The starting design is a 71-residue helical minibinder aimed at the flagellar protein FliJ from Planctomycetota. Every structure and binding outcome here is a computed prediction, and none has been measured in an experiment.

Target sequence: MKDHASQTRSVTESLRTAVESRIERLETVLALATRQSEAIRRKHFAGLDRMLTERTAIVESLVGDAAAFEALAREAAGTMDGGLLERLGVAERIASEIEARDAESLELARSEGERSRIELEKITLAGRVGRAYRSGSPESTEPRRDLADLA

Starting binder sequence: KSRILKALRRLVRAVLDNIPDDEEEKEDFVEYVLDEVDELIEEAEESGEDDDEVELLFYIIGIILIHILSN

Co-folded model of the target and the binder:
Amino acid sequence: MKDHASQTRSVTESLRTAVESRIERLETVLALATRQSEAIRRKHFAGLDRMLTERTAIVESLVGDAAAFEALAREAAGTMDGGLLERLGVAERIASEIEARDAESLELARSEGERSRIELEKITLAGRVGRAYRSGSPESTEPRRDLADLA
Amino acid sequence: KSRILKALRRLVRAVLDNIPDDEEEKEDFVEYVLDEVDELIEEAEESGEDDDEVELLFYIIGIILIHILSN
């Protein structure tokens, strides 16, 4: 039977390992969020699917570990040293920075996306008119979409 | 995990992998993608979807489609 002090040290070391693993994964997510913001800013989306897939996998692993991590933190709460508390604070700060990067990405994308939608409407309307005149074919054979419903 | 999010991710991947070279094919491709996007927008509105990633992907698709038509 382990003594109480040995069990407490074992739990604390388990938490330390979990915190460092969590920080490493959060740092990777932050790097991906930063690349996403740059991709939007540059309008260069090569590799976007790979970035989103990798990010999803990491976030799913963080979520999958969350209950065990919280249980360890509760068990160690009375015995954490200042170094471990500092590392927990680092994890929280990285998570906050990820949220800030994502908010920045959404705002950048909203600005460019709203412009793009307006331009797409102009271009696709012109293309539809051009096809009607070029083809000379009756449009009645085409599956109809009721554009009035979109207004 | 949202069904709309999964559909949007698949659409982004399909768009990036299948950009046509021919100018007339680009216009048809963009119209097809916009029809898919419109259906997903309607579904998102009906379900009350408010996920930031869903909104982000809608904007990103628009940006990509303009890039396709501009190049």

The binder's third helix supplies most of the interface, laying nonpolar side chains against the target's I40, F45 and L48 and along the target helix from L106 to I123. The first helix offers R9 and R13 to the target's T56 and D49, and the second offers D28 and E31 to the target's R128 and R131. Each mutant is built on and compared with the reference, the best design so far. Mutations always name binder residues.

We begin with V12M in the first helix, where valine only grazes the target's L48. Predicted recognition of the target improves, and this mutant becomes the reference. Methionine rests against the target's L48 and D49, while binder R9 leaves target T56 for a salt bridge with D49 and hydrogen bonds to T53 and the D49 backbone. The longer, flexible side chain probably fills space that valine cannot reach.

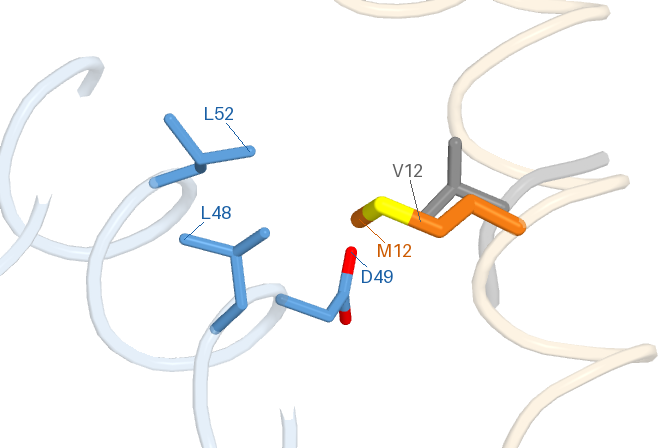
V12M beside target L48, D49 and L52, with the old side chain gray, the new one orange and target residues blue. Throughout, dashed lines are the polar contacts of just the one model drawn; the text follows the consensus of the predictions, so the two can differ.

L16R, a turn further along, replaces a leucine lying against the target's F45. All told, the mutant is predicted to bind more weakly and is set aside. Arginine loses F45 and only brushes the target's D49, apparently a poor trade for a hydrophobic contact.

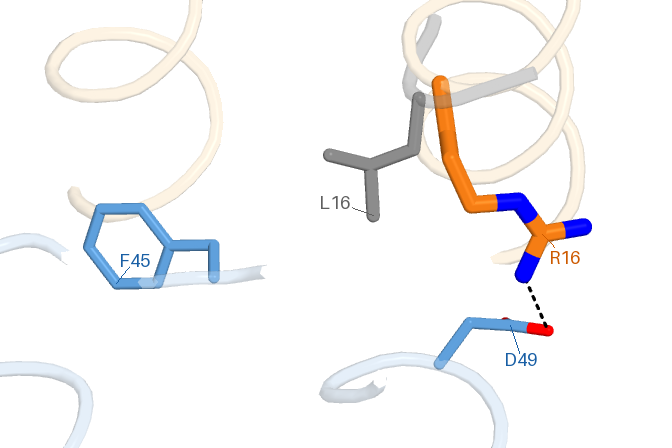
L16R with target F45 and D49.

R13I replaces a first-helix arginine that leans on the target's D49 and forms a salt bridge with it. The computed consequence is greatly weakened binding, so arginine stays. The mutant cannot be placed reliably on the target. Isoleucine has no charge to pair with aspartate, which may explain the loss.

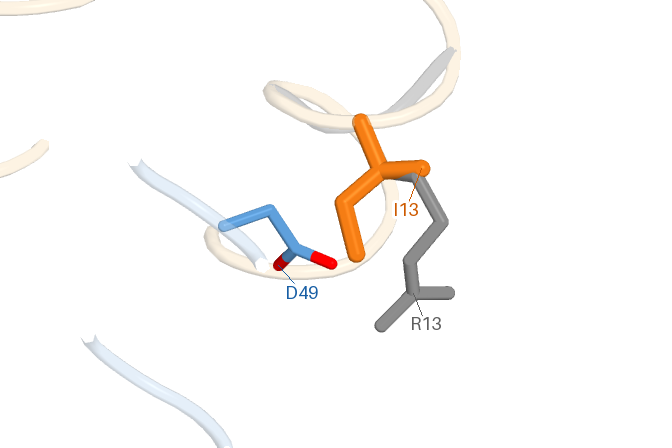
R13I laid onto the earlier design's pose, near target D49.

The next mutant combines K1N, D52M, I63N and L65Y. The terminal K1 grazes target E60; in the third helix, D52 meets target L106, I63 sits among target K43, F45, E112 and G113, and L65 meets target L120. Modelled binding is sharply reduced, and the set is dropped. No dependable complex emerges. A polar asparagine in the enclosed site of I63 is a plausible cause, but no mutation is tested alone.

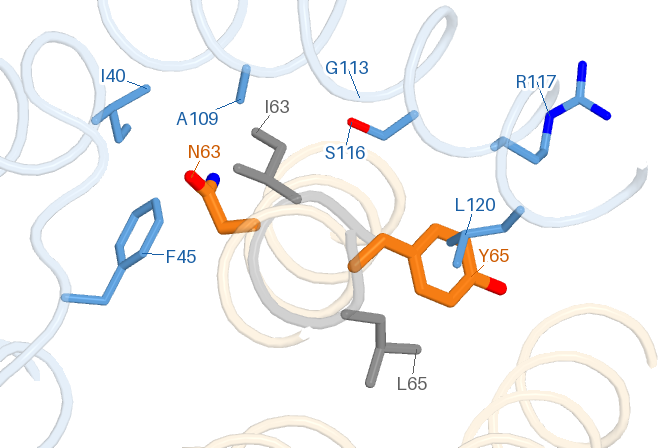
I63N and L65Y laid onto the earlier design's pose, near target I40, F45, G113, S116 and L120.

E53L alters a third-helix glutamate that has only a glancing contact with the target's L52. The predicted complex seems far more loosely bound, and glutamate is retained. The mutant's placement is uncertain, and so small an original contact does not explain so large a loss.

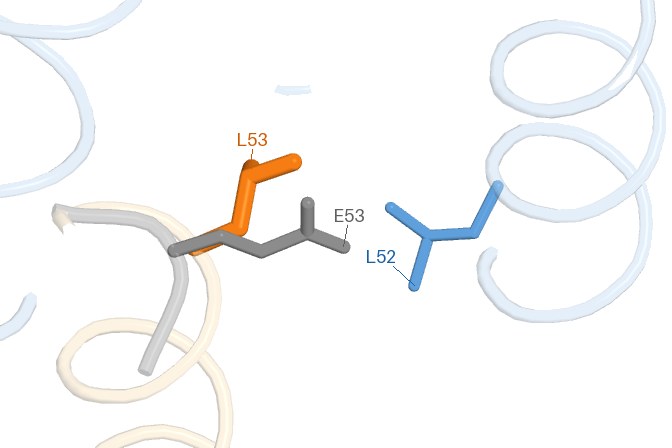
E53L near target L52.

E55D shortens a third-helix side chain that lies against target L106 and forms a salt bridge with target R110. Predicted recognition is about equal to that of the reference, which stands. Aspartate loses the bridge and scarcely reaches L106, suggesting that this particular ion pair is dispensable.

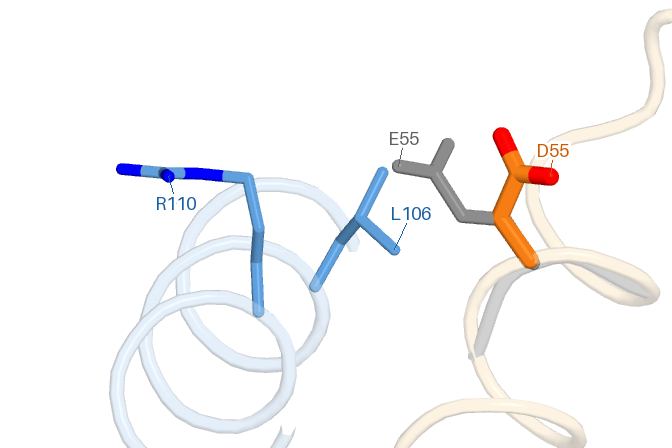
E55D with target L106 and R110.

K1H changes the terminal lysine that grazes the target's E60. The mutant is expected to bind much as before and is not carried forward. Histidine rests against E60 and hydrogen-bonds to it, and binder Y32 picks up target D146 and L147. Such peripheral contacts seem to add little.

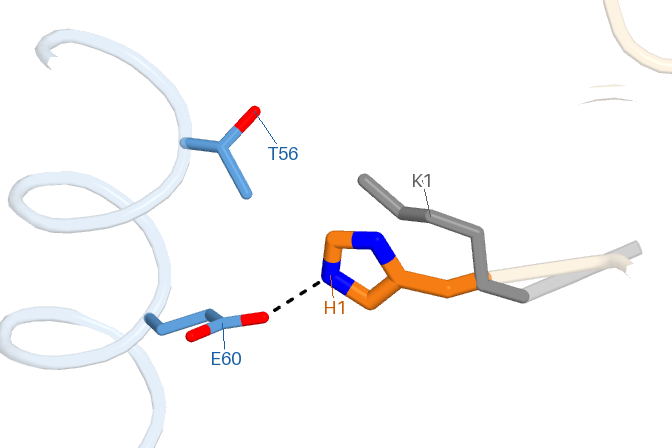
K1H with target T56 and E60.

V30I enlarges a second-helix valine in faint contact with the target's L120 and T124. The modelled result is essentially preserved binding, and the reference stays. Isoleucine merely skims L120, so the extra carbon appears to find nothing useful to fill.

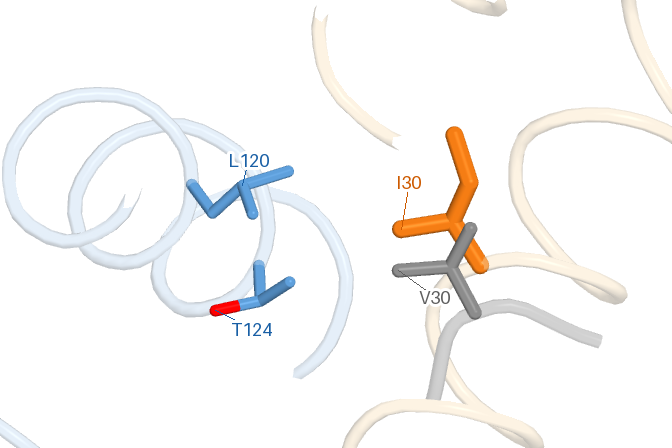
V30I with target L120 and T124.

I60L rearranges a third-helix side chain nestled against the target's I40, F45 and L48. Computed binding is about unchanged, and the mutation is not kept. Leucine holds only I40, and binder R9 returns from target D49 and T53 to T56. The site seems tolerant of another aliphatic shape, and the exact partners of R9 may matter little.

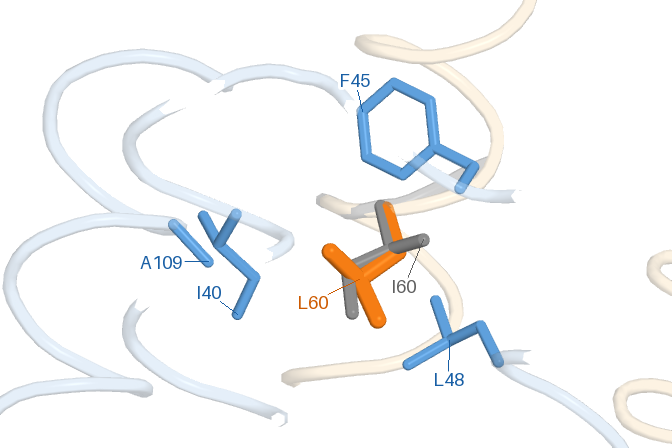
I60L with target I40, F45, L48 and A109.

Now take M12I, A14I, E55Y and F58I together. M12 lies against target L48 and D49, and E55 against target L106 and R110, while A14 and F58 have no steady partner. The modelled complex seems more loosely bound, and the set is discarded. I12 only brushes target D49 and L52, binder R9 loses its bonds to target D49 and T53, and positions 14, 55 and 58 make no lasting contact, though binder I41 gains target L150. Losing methionine's reach may contribute, as the V12M result suggests.

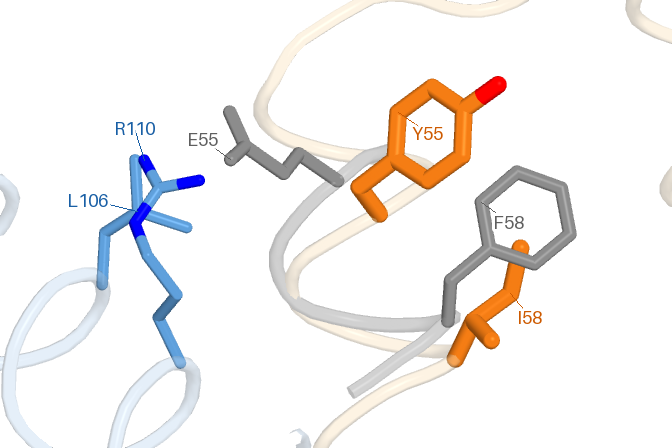
E55Y and F58I near target L106 and R110.

Another mutant carries D28E, L56N, Y59L and I63S. D28 pairs with target R131, L56 touches target L106, Y59 covers target L106, A109, R110 and G113, and I63 occupies its site beside target F45. Predicted recognition is far poorer, and none of these is kept. No trustworthy binding arrangement is found. Making positions 56 and 63 polar probably removes hydrophobic surface, though the blame cannot be apportioned.

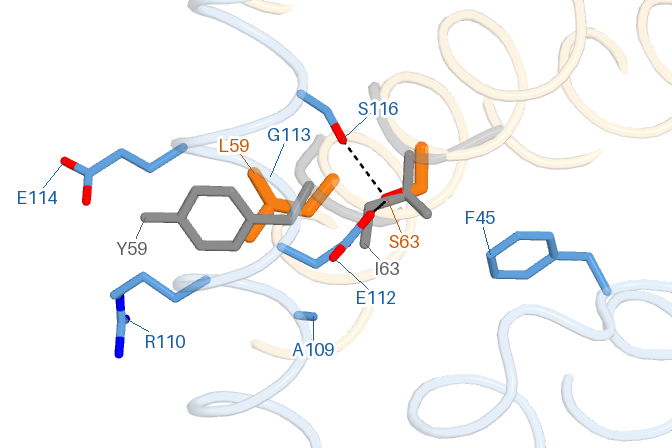
Y59L and I63S near target F45, A109, R110, E112 and G113.

G62Y puts a ring on a third-helix glycine that hardly reaches the target's S116 and L120. All told, the mutant is predicted to bind much more strongly, and it becomes the reference. Tyrosine lies against target R117 and L120, while binder Y59 shifts from target L106 to E114. The ring likely fills a gap, covering leucine and the nonpolar stem of arginine; replacing glycine may also steady the helix.

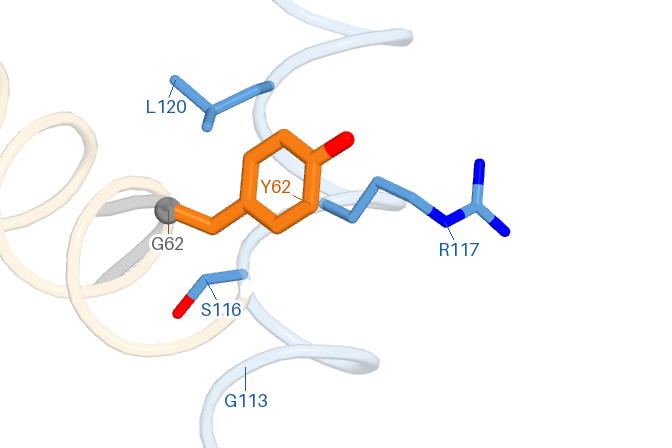
G62Y with target G113, S116, R117 and L120.

L56Y, Y59E, I60V and I66L all fall in the third helix. On the target, L56 touches L106; Y59 touches A109, R110, G113 and E114; I60 touches I40, F45 and L48; and I66 touches S116, E119 and L120. The predicted consequence is strengthened binding, and all four enter the reference. Y56 spreads over target S105, L106 and A109, E59 keeps its predecessor's partners except E114, V60 holds only I40, and L66 keeps the same neighbors. Binder H67 gains target F45, and binder E31 settles against target T124. Broader coverage at 56 and an acid near target R110 may help, but the credit belongs to the group.

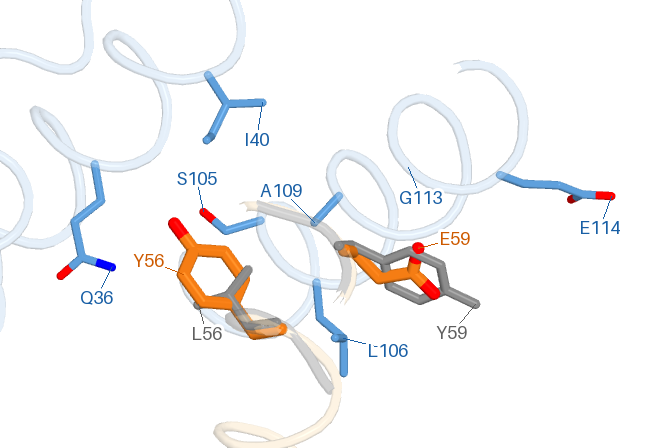
Y59E and L56Y with target I40, S105, L106, A109, G113 and E114.

Consider R10E, R13Y, D28E and E55R. R10 has no steady partner and D28 now only grazes target R131, while R13 and E55 form salt bridges with target D49 and R110. Modelled binding is reduced, so the reference stands. Y13 still touches D49 but cannot pair with its charge, R55 brings a positive charge close to R110, and E10 and E28 make no lasting contact. Binder Y62 adds target G113. The lost bridge at 13 and repulsion at 55 are both plausible causes.

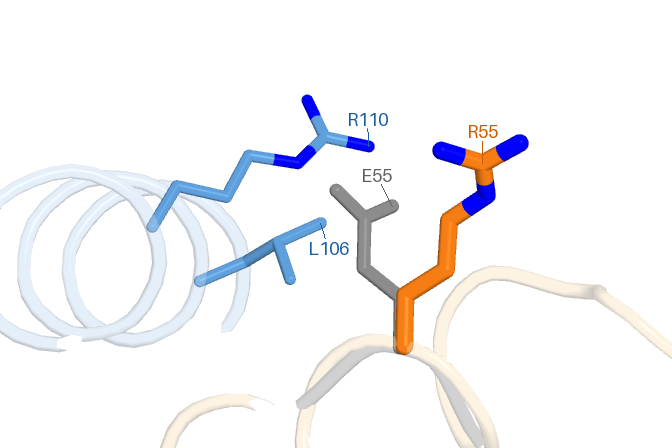
E55R with target L106 and R110.

E31W replaces a second-helix glutamate that touches target T124 and pairs with target R131. The predicted complex seems about as tightly bound, and glutamate stays. Tryptophan lies against target T124 and R128, and binder E59 gains a salt bridge with target R117. These gains may simply offset the lost ion pair.

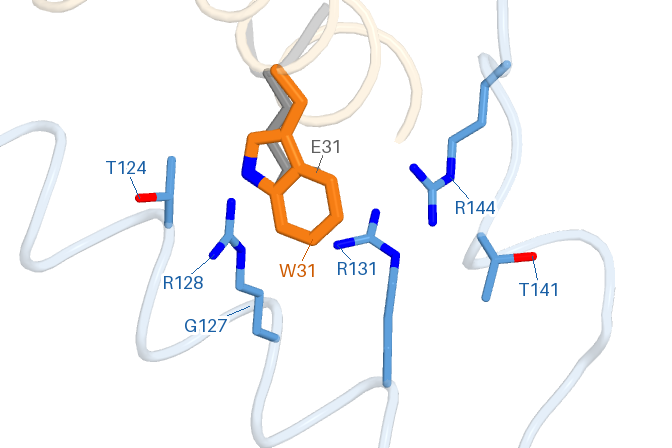
E31W with target T124, R128 and R131.

D28E, Y32D, I64M and H67D span the second and third helices. D28 grazes target R131, Y32 has no steady partner, I64 meets target F45, and H67 meets target K43 and F45. Predicted recognition roughly matches the reference, which is retained. E28 makes no lasting contact, D32 reaches target L147, M64 keeps F45, and D67 keeps only K43. Nearby, binder Y56 gains target I40, binder V60 trades I40 for F45, and binder M12 loses target L52. The small exchanges appear to balance.

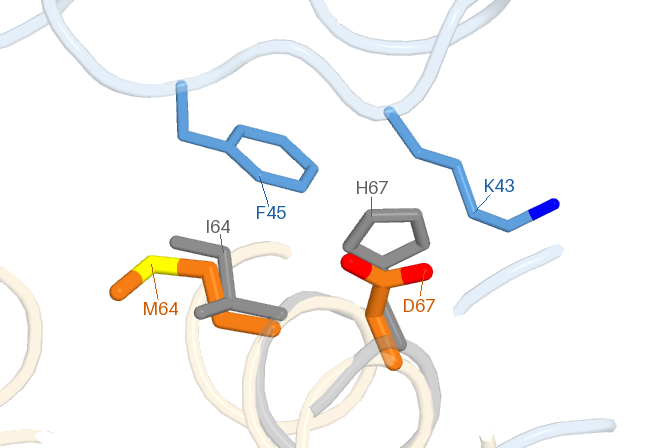
H67D and I64M with target K43 and F45.

The best design overall carries V12M, L56Y, Y59E, I60V, G62Y and I66L. Its interface is modelled with confidence, and it is predicted to bind far better than the starting design.

Final binder sequence: KSRILKALRRLMRAVLDNIPDDEEEKEDFVEYVLDEVDELIEEAEESGEDDDEVEYLFEVIYIILLHILSN

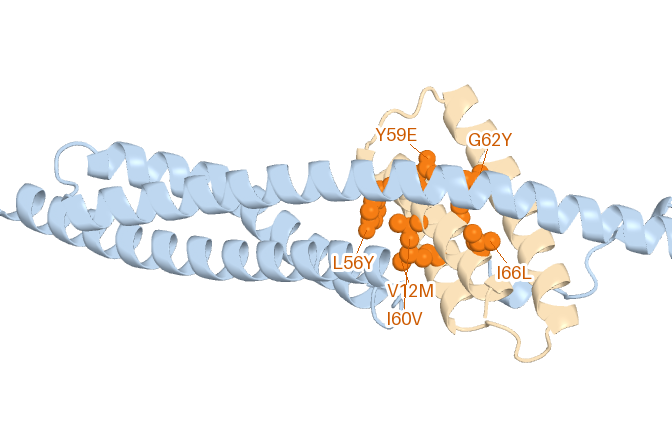
The final complex, with the target pale blue, the binder pale orange and side chains that differ from the start as orange spheres.

For this target, the predictions favor a largely nonpolar third helix supported by the first. The clearest single gain is tyrosine at binder position 62, against target R117 and L120. Around the target's I40, F45 and L48, they favor methionine at binder position 12, leucine at 16 and aliphatic side chains at 60, 63 and 64. Tyrosine at 56 and glutamate at 59 are supported only as part of a group, and the binder's leucines at 34, 65, 66 and 69 cover the target's L120 and I123.

The predictions also favor keeping the binder's R13 opposite target D49, and its E53, for reasons the contacts do not reveal. Binder positions 1, 30 and 31 tolerate the changes tried, and 55 accepts either acid. Avoid arginine at 16 and, on the less direct evidence of combined mutations, small polar residues at 56 or 63 and a positive charge at 55 facing the target's R110.